A binder to the endoribonuclease YbeY has to deal with mixed chemistry. The site combines a sheet, where hydrophobic side chains lie among hydroxyls and a glutamate, with a helical stretch bearing positive charges. Covering the greasy parts releases water, but any polar group buried along with them needs a new partner. All structures and outcomes here are computed predictions of interface quality, untested by experiment.

The target sequence is: MPPFTLSTTIKNYPKQIPYETIKNDILGKRYSLSFTLVGKNRAQKINQTTRKKDYAPNVLSFPLDINCGEIVLCPEVARPEAKDFSLTKDGYIAFLFIHGLLHLKGYDHGDTMEKLERRYVSKYSLV

The starting design, a helical minibinder of 68 residues, is: SARDRLREAAIEFGSAQFILLVEEARGGDYDDEVLRSFARQIREAKRRGDFDKREEILEQMERYFRNH

Predicted complex (target, then binder):
């Protein structure tokens, strides 16, 4: 499996974020990540299918194996939420991507995960 | 139905890529035997832990759905 693939059904997403570099930093080069950017309708459909929820999520993580996983991210849902976290729209999308990677690494919500999120956001100057 | 079996295989595998592809194809007029073949391949790849095969199956499914 390739170590990183980016797939998209949308045109408008932050192309300058170094997604593969961040993935390698958090999960390692041998982890195979499939990263997919979707619109709101597709995000809602996958959430309904996999979690039986009626809303479009901002990000979902799918661990497939110890060294293989998937992240689905919806910029359309994410962008309006950015101001609540004092981040730019692109910065918040990067934050959500980092959040998804940390979940794939095995972290749960809590102080440790929050510290790591802040550290990676700072490391890559994501504002 | 063959479509239902394919959807079930995608969900059982737990891959967003399979699920998205199957959900996008719901309105198509596809050959049931081809859909059942994809479902069998997905389940076999899951059973064997053959995640390299996942990429091959995805590519084949995408090509098939695009052409029908």
């Amino acid at each position: 499996m390739p170590p990183f693939t980016l797939s998209t059904t949308i045109k408008n997403y932050p192309k300058q974020i170094p997604y593969e570099t961040i993935k390698n930093d958090i999960l390692g080069k041998r982890y195979s990540l499939s990263f997919t950017l979707v619109g709101k309708n597709r995000a809602q459909k996958i959430n309904q299918t996999t979690r039986k929820k009626d809303y479009a999520p901002n990000v979902l993580s799918f661990p497939l194996d110890i060294n293989c996983g998937e992240i689905v991210l919806c910029p359309e849902v994410a962008r309006p939420e950015a101001k609540d976290f004092s981040l730019t729209k692109d910065g918040y999308i990067a934050f959500l991507f980092i959040h998804g990677l940390l979940h794939l690494k095995g972290y749960d919500h809590g102080d440790t995960m929050e510290k790591l999120e802040r550290r990676y956001v700072s490391k890559y100057s994501l504002v | 139905s063959a479509r239902d079996r394919l959807r079930e295989a995608a969900i059982e595998f737990g891959s967003a890529q399979f699920i998205l592809l199957v959900e996008e194809a719901r309105g198509g007029d596809y050959d049931d035997e081809v859909l059942r073949s994809f479902a069998r391949q997905i389940r076999e790849a899951k059973r064997r832990g053959d995640f390299d095969k996942r990429e091959e199956i995805l590519e084949q499914m995408e090509r098939y759905f695009r052409n029908h």

Each trial is compared with the baseline, the best design so far. Mutations are always in the binder.

If we mutate phenylalanine 51 to tyrosine and glutamate 55 to arginine, we see tighter predicted binding. In helix 4, Tyr51 keeps the old ring's contacts with target Met1, Leu64 and Asp65, reaches Cys68, and adds a hydrogen bond to the Leu64 backbone. Position 55 merely goes from grazing target Pro2 to grazing Thr5. Neither mutation can be credited alone, and both enter the baseline.

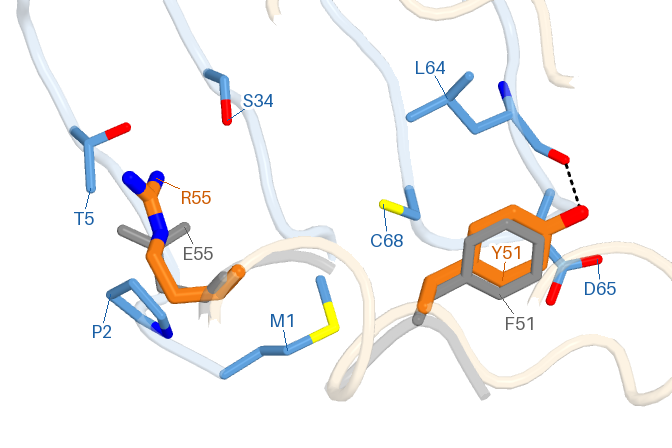
Phenylalanine 51 to tyrosine and glutamate 55 to arginine, with old side chains gray, new ones orange, and target residues including Met1, Thr5 and Leu64 blue. Each close-up shows one of several predicted models, with close polar atoms joined by dashes; the description keeps to bonds found in a majority of the models.

Versus the baseline, a variant taking glutamine 17 to aspartate and glutamate 24 to tyrosine is predicted to bind far worse. In helix 2, Gln17 lies lightly against target Ser34, Thr36 and Glu70, while Glu24 forms a salt bridge with target Arg42. The variant cannot be placed reliably. Losing that bridge or bringing an acid near Glu70 could be responsible, and both mutations are dropped.

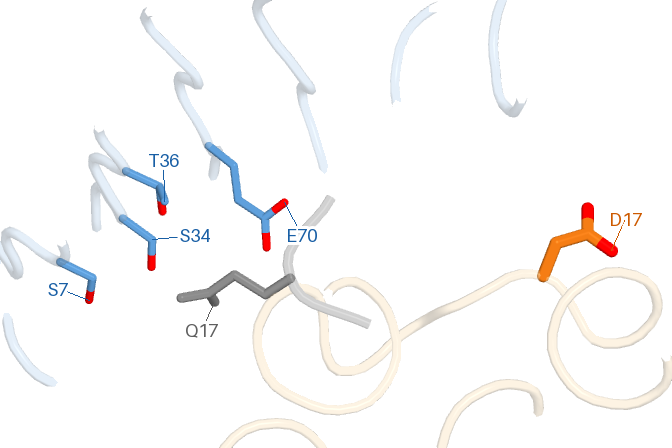
Glutamine 17 to aspartate, laid onto the earlier design's pose beside target Ser7, Ser34, Thr36 and Glu70.

Computed against the baseline, arginine 7 to leucine is positive for binding. Arg7, in helix 1, only brushes target Thr49, and leucine makes no lasting contact. Elsewhere, binder Ile19 gains contact with target Ile46, and binder Tyr51 loses target Cys68. The contacts do not clearly explain the gain, but Leu7 is kept.

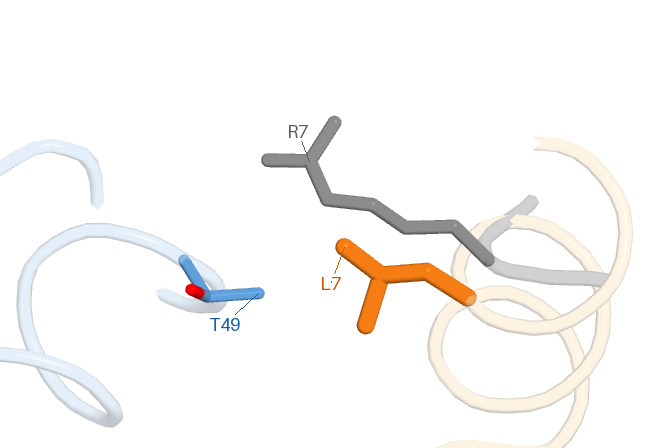
Arginine 7 to leucine, with target Thr49.

Judged against the baseline, glycine 14 to serine with isoleucine 19 to valine confers greatly diminished predicted binding. Gly14 sits in a loop skimming target Phe62, Leu64 and Glu70, and Ile19 in helix 2 rests against target Ile46 and Thr49. No dependable binding arrangement emerges for the variant. The loop may need glycine's flexibility, or valine may be too short; the pair is discarded without separating these causes.

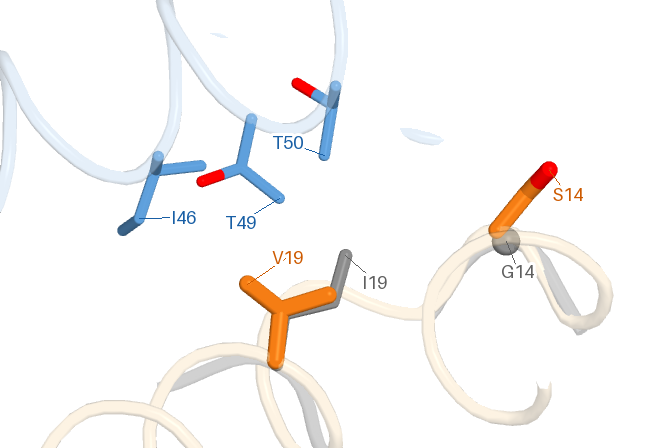
Isoleucine 19 to valine and glycine 14 to serine, with target Ile46, Thr49 and Thr50.

On mutating arginine 55 to tyrosine, affinity is expected to increase. The arginine has no stable contact in the baseline, whereas tyrosine lies against target Met1 and Pro2. A broad ring plausibly suits these nonpolar side chains better than a flexible, charged one. Binder Leu20 also gains contact with target Val38, and Tyr55 joins the baseline.

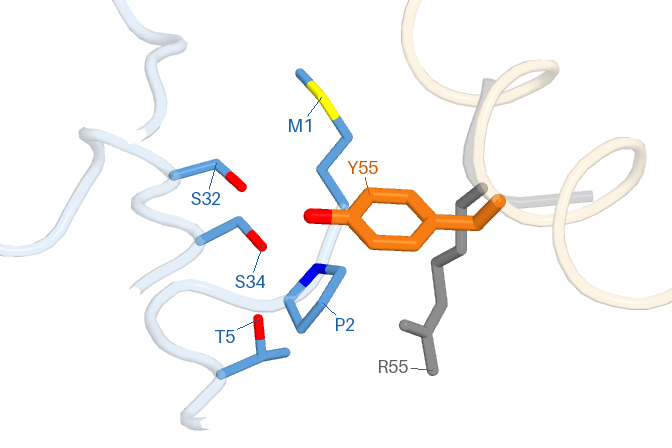
Arginine 55 to tyrosine, with target residues including Met1 and Pro2.

If we mutate arginine 54 to leucine, we see much looser predicted binding. From helix 4, Arg54 leans on target Leu64 and forms a salt bridge with Glu70. Leucine holds neither contact, which suggests that the position needs both reach and positive charge. Arg54 stays.

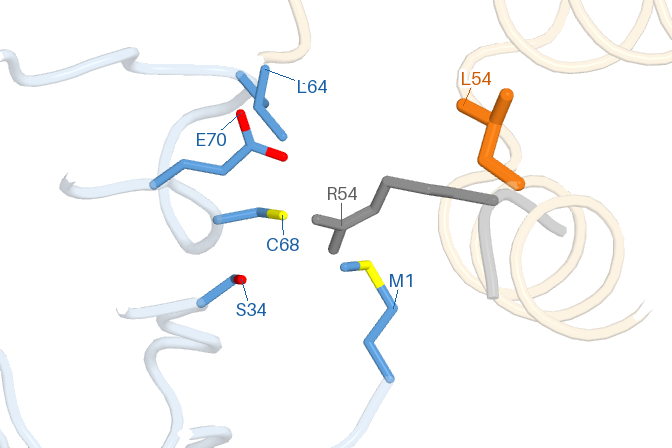
Arginine 54 to leucine, with target residues including Leu64 and Glu70.

Versus the baseline, the mutant with arginine 26 to glutamate is modelled to bind better. This loop position has been holding a positive charge close to target Lys45. Reversing it turns a likely repulsion into a salt bridge, which probably accounts for the gain, although binder Arg3 now lies near the same lysine. Glu26 is carried forward.

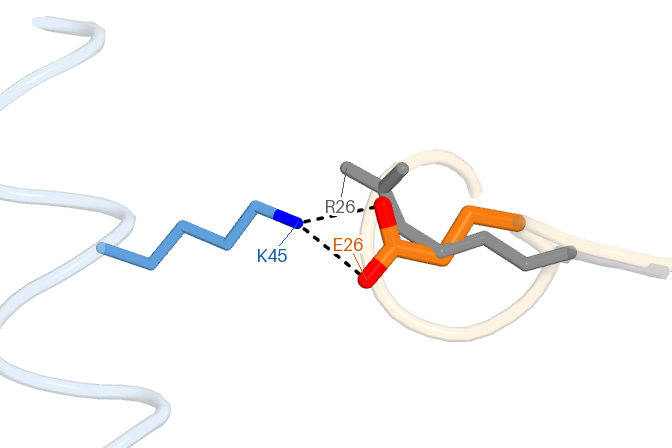
Arginine 26 to glutamate, with target Lys45.

Computed against the baseline, tyrosine 51 to isoleucine is about flat for binding. Isoleucine keeps target Met1 and Asp65 and picks up Cys68, but gives up the packing and hydrogen bond with Leu64. That bond therefore seems dispensable, though new ones from binder Gln17 and Arg54 may compensate. The baseline retains Tyr51.

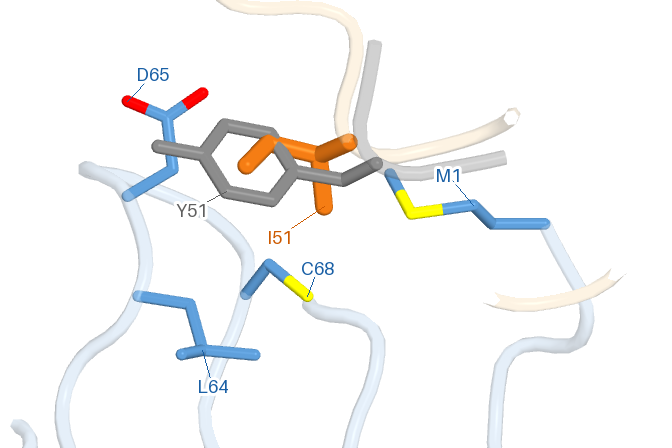
Tyrosine 51 to isoleucine, with target Met1, Leu64, Asp65 and Cys68.

Judged against the baseline, tyrosine 55 to alanine confers diminished predicted binding. The ring's contact with target Pro2 disappears, and the methyl group finds no replacement. This supports the inference that the ring itself contributes, and Tyr55 remains.

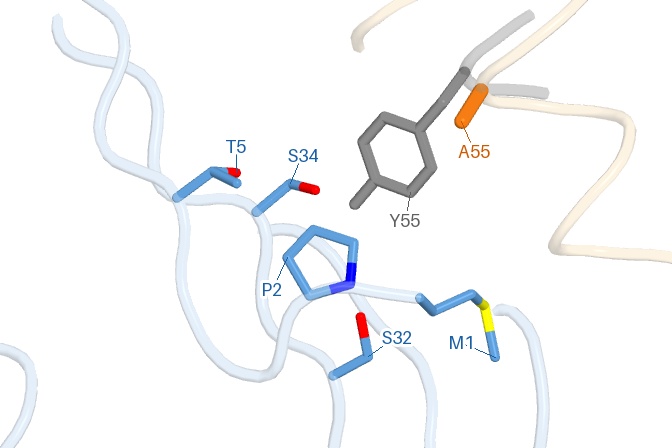
Tyrosine 55 to alanine, with target residues including Met1 and Pro2.

On mutating serine 15 to methionine, affinity is expected to fall sharply. Ser15, in the loop before helix 2, hydrogen bonds to target Glu70, and the variant has no trustworthy placement. Methionine lacks the hydroxyl and may also be too bulky, so Ser15 is retained.

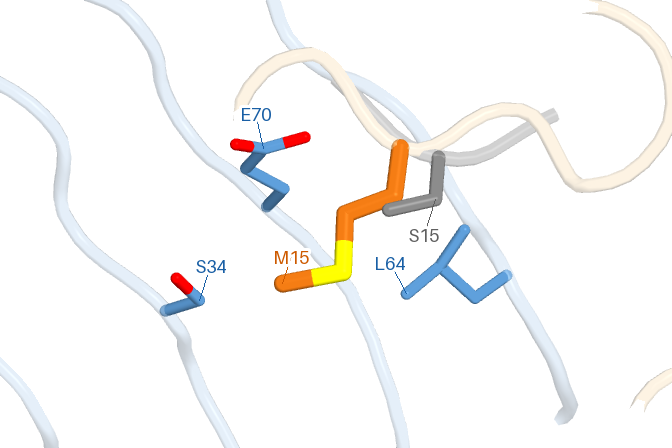
Serine 15 to methionine, with target Ser34, Leu64 and Glu70.

If we mutate phenylalanine 13 to leucine, we see looser predicted binding. Phe13, in helix 1, presses against target Leu64, which the smaller leucine scarcely reaches. The salt bridge from binder Arg54 to target Glu70 is also lost, so the ring may help organize its surroundings. The mutation is set aside.

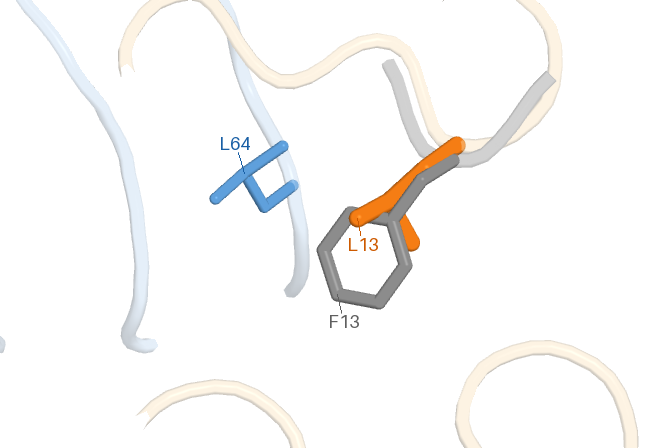
Phenylalanine 13 to leucine, with target Leu64.

Versus the baseline, the mutant with glutamate 24 to aspartate is predicted to bind about equally well. The shorter acid still forms the salt bridge with target Arg42 and also nestles against it. Charge appears to matter more than length here, and the baseline keeps Glu24.

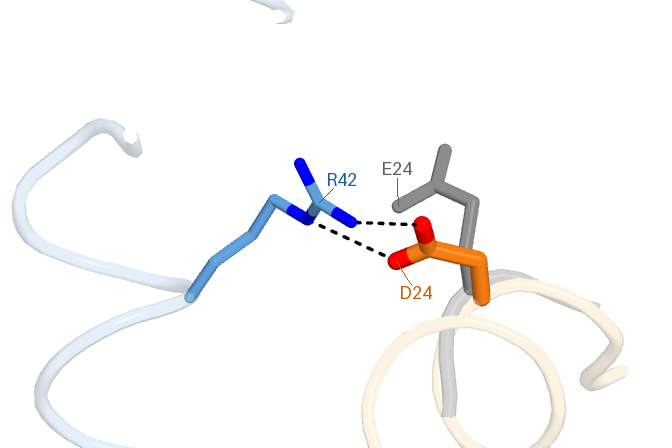
Glutamate 24 to aspartate, with target Arg42.

Computed against the baseline, phenylalanine 13 to tyrosine is negative for binding. Both rings contact target Leu64, so the contacts leave the loss unexplained. The added hydroxyl may be poorly accommodated in a nonpolar setting. Phe13 stays.

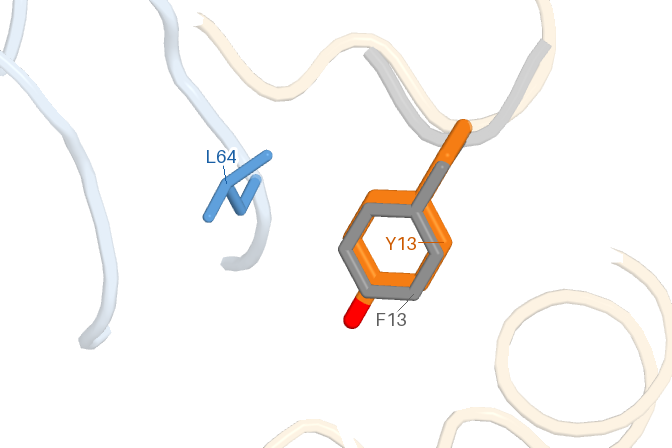
Phenylalanine 13 to tyrosine, with target Leu64.

Judged against the baseline, arginine 3 to tyrosine confers improved predicted binding. Arg3, in helix 1, places a positive charge near target Lys45, while tyrosine makes no persistent target contact. The benefit probably comes from removing repulsion, which requires no new interaction. Tyr3 is adopted.

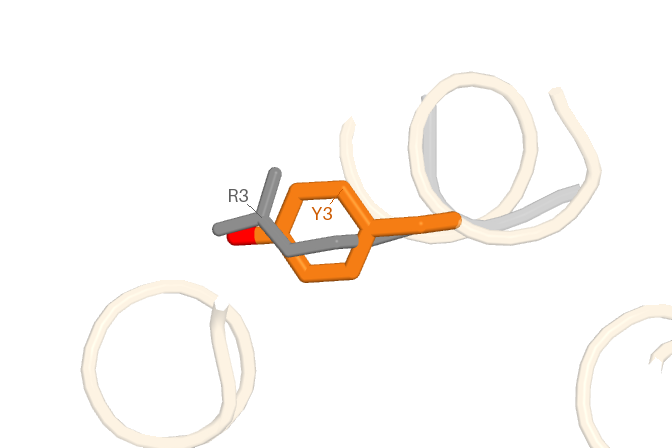
Arginine 3 to tyrosine, with no target residue close enough to be drawn.

On mutating leucine 20 to threonine, affinity is expected to decrease greatly. From helix 2, Leu20 covers target Thr36, Val38 and Ile46, spanning sheet and helix. Threonine touches only Arg42, and binder Ile19 loses target Ile46 as well. A shorter, more polar side chain apparently leaves this hydrophobic patch unfilled, so Leu20 is preserved.

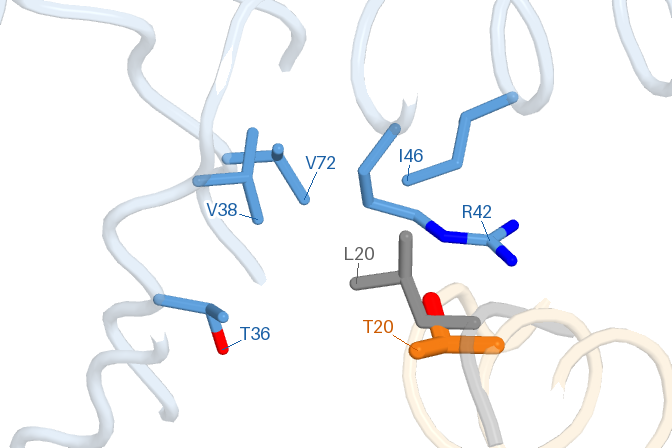
Leucine 20 to threonine, with target Thr36, Val38, Arg42, Ile46 and Val72.

If we mutate alanine 16 to histidine, we see much looser predicted binding. Ala16, in helix 2, sits against target Phe62 and makes a backbone hydrogen bond to Glu70. Histidine keeps both, hydrogen bonds to target Thr36 and Glu70, and reaches Val72. However, binder Leu20 loses target Thr36 and Val38, suggesting that the larger ring gains its contacts by displacing a more valuable neighbor. Ala16 stays.

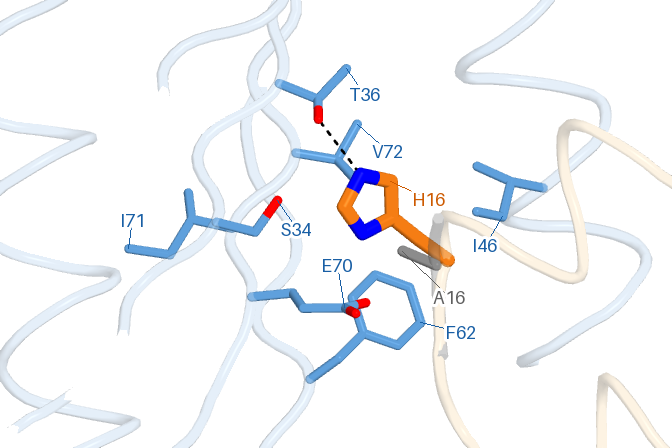
Alanine 16 to histidine, with target residues including Thr36, Phe62, Glu70 and Val72.

The best design overall carries Tyr3, Leu7, Glu26, Tyr51 and Tyr55. It is predicted to bind far better than the start, through a confidently modelled interface.

Its sequence is: SAYDRLLEAAIEFGSAQFILLVEEAEGGDYDDEVLRSFARQIREAKRRGDYDKRYEILEQMERYFRNH

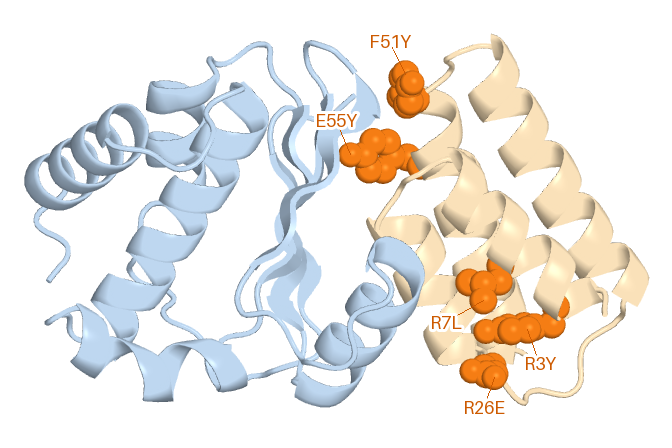
The final complex, with the target pale blue, the binder pale orange, and side chains that differ from the start as orange spheres.

The predictions favor a binder that meets this target with helix 2, its preceding loop and helix 4. The hydrophobic anchors are binder Leu20 on target Thr36, Val38 and Ile46, a small Ala16 against target Phe62, and, from helix 1, Phe13 on target Leu64. Target Glu70 is best served by the hydroxyl of binder Ser15 and the long, positive Arg54. Near the target's amino terminus, binder position 55 favors tyrosine, while position 51 accepts tyrosine or isoleucine. Acids at binder positions 24 and 26 complement target Arg42 and Lys45, with either length tolerated at 24.

The predictions disfavor positive charge near target Lys45 and, in the binder, bulk at 15 or 16, a short polar residue at 20, and leucine or tyrosine at 13. Binder Gly14, Gln17 and Ile19 are prudently left alone, although the evidence for each comes only from paired mutations.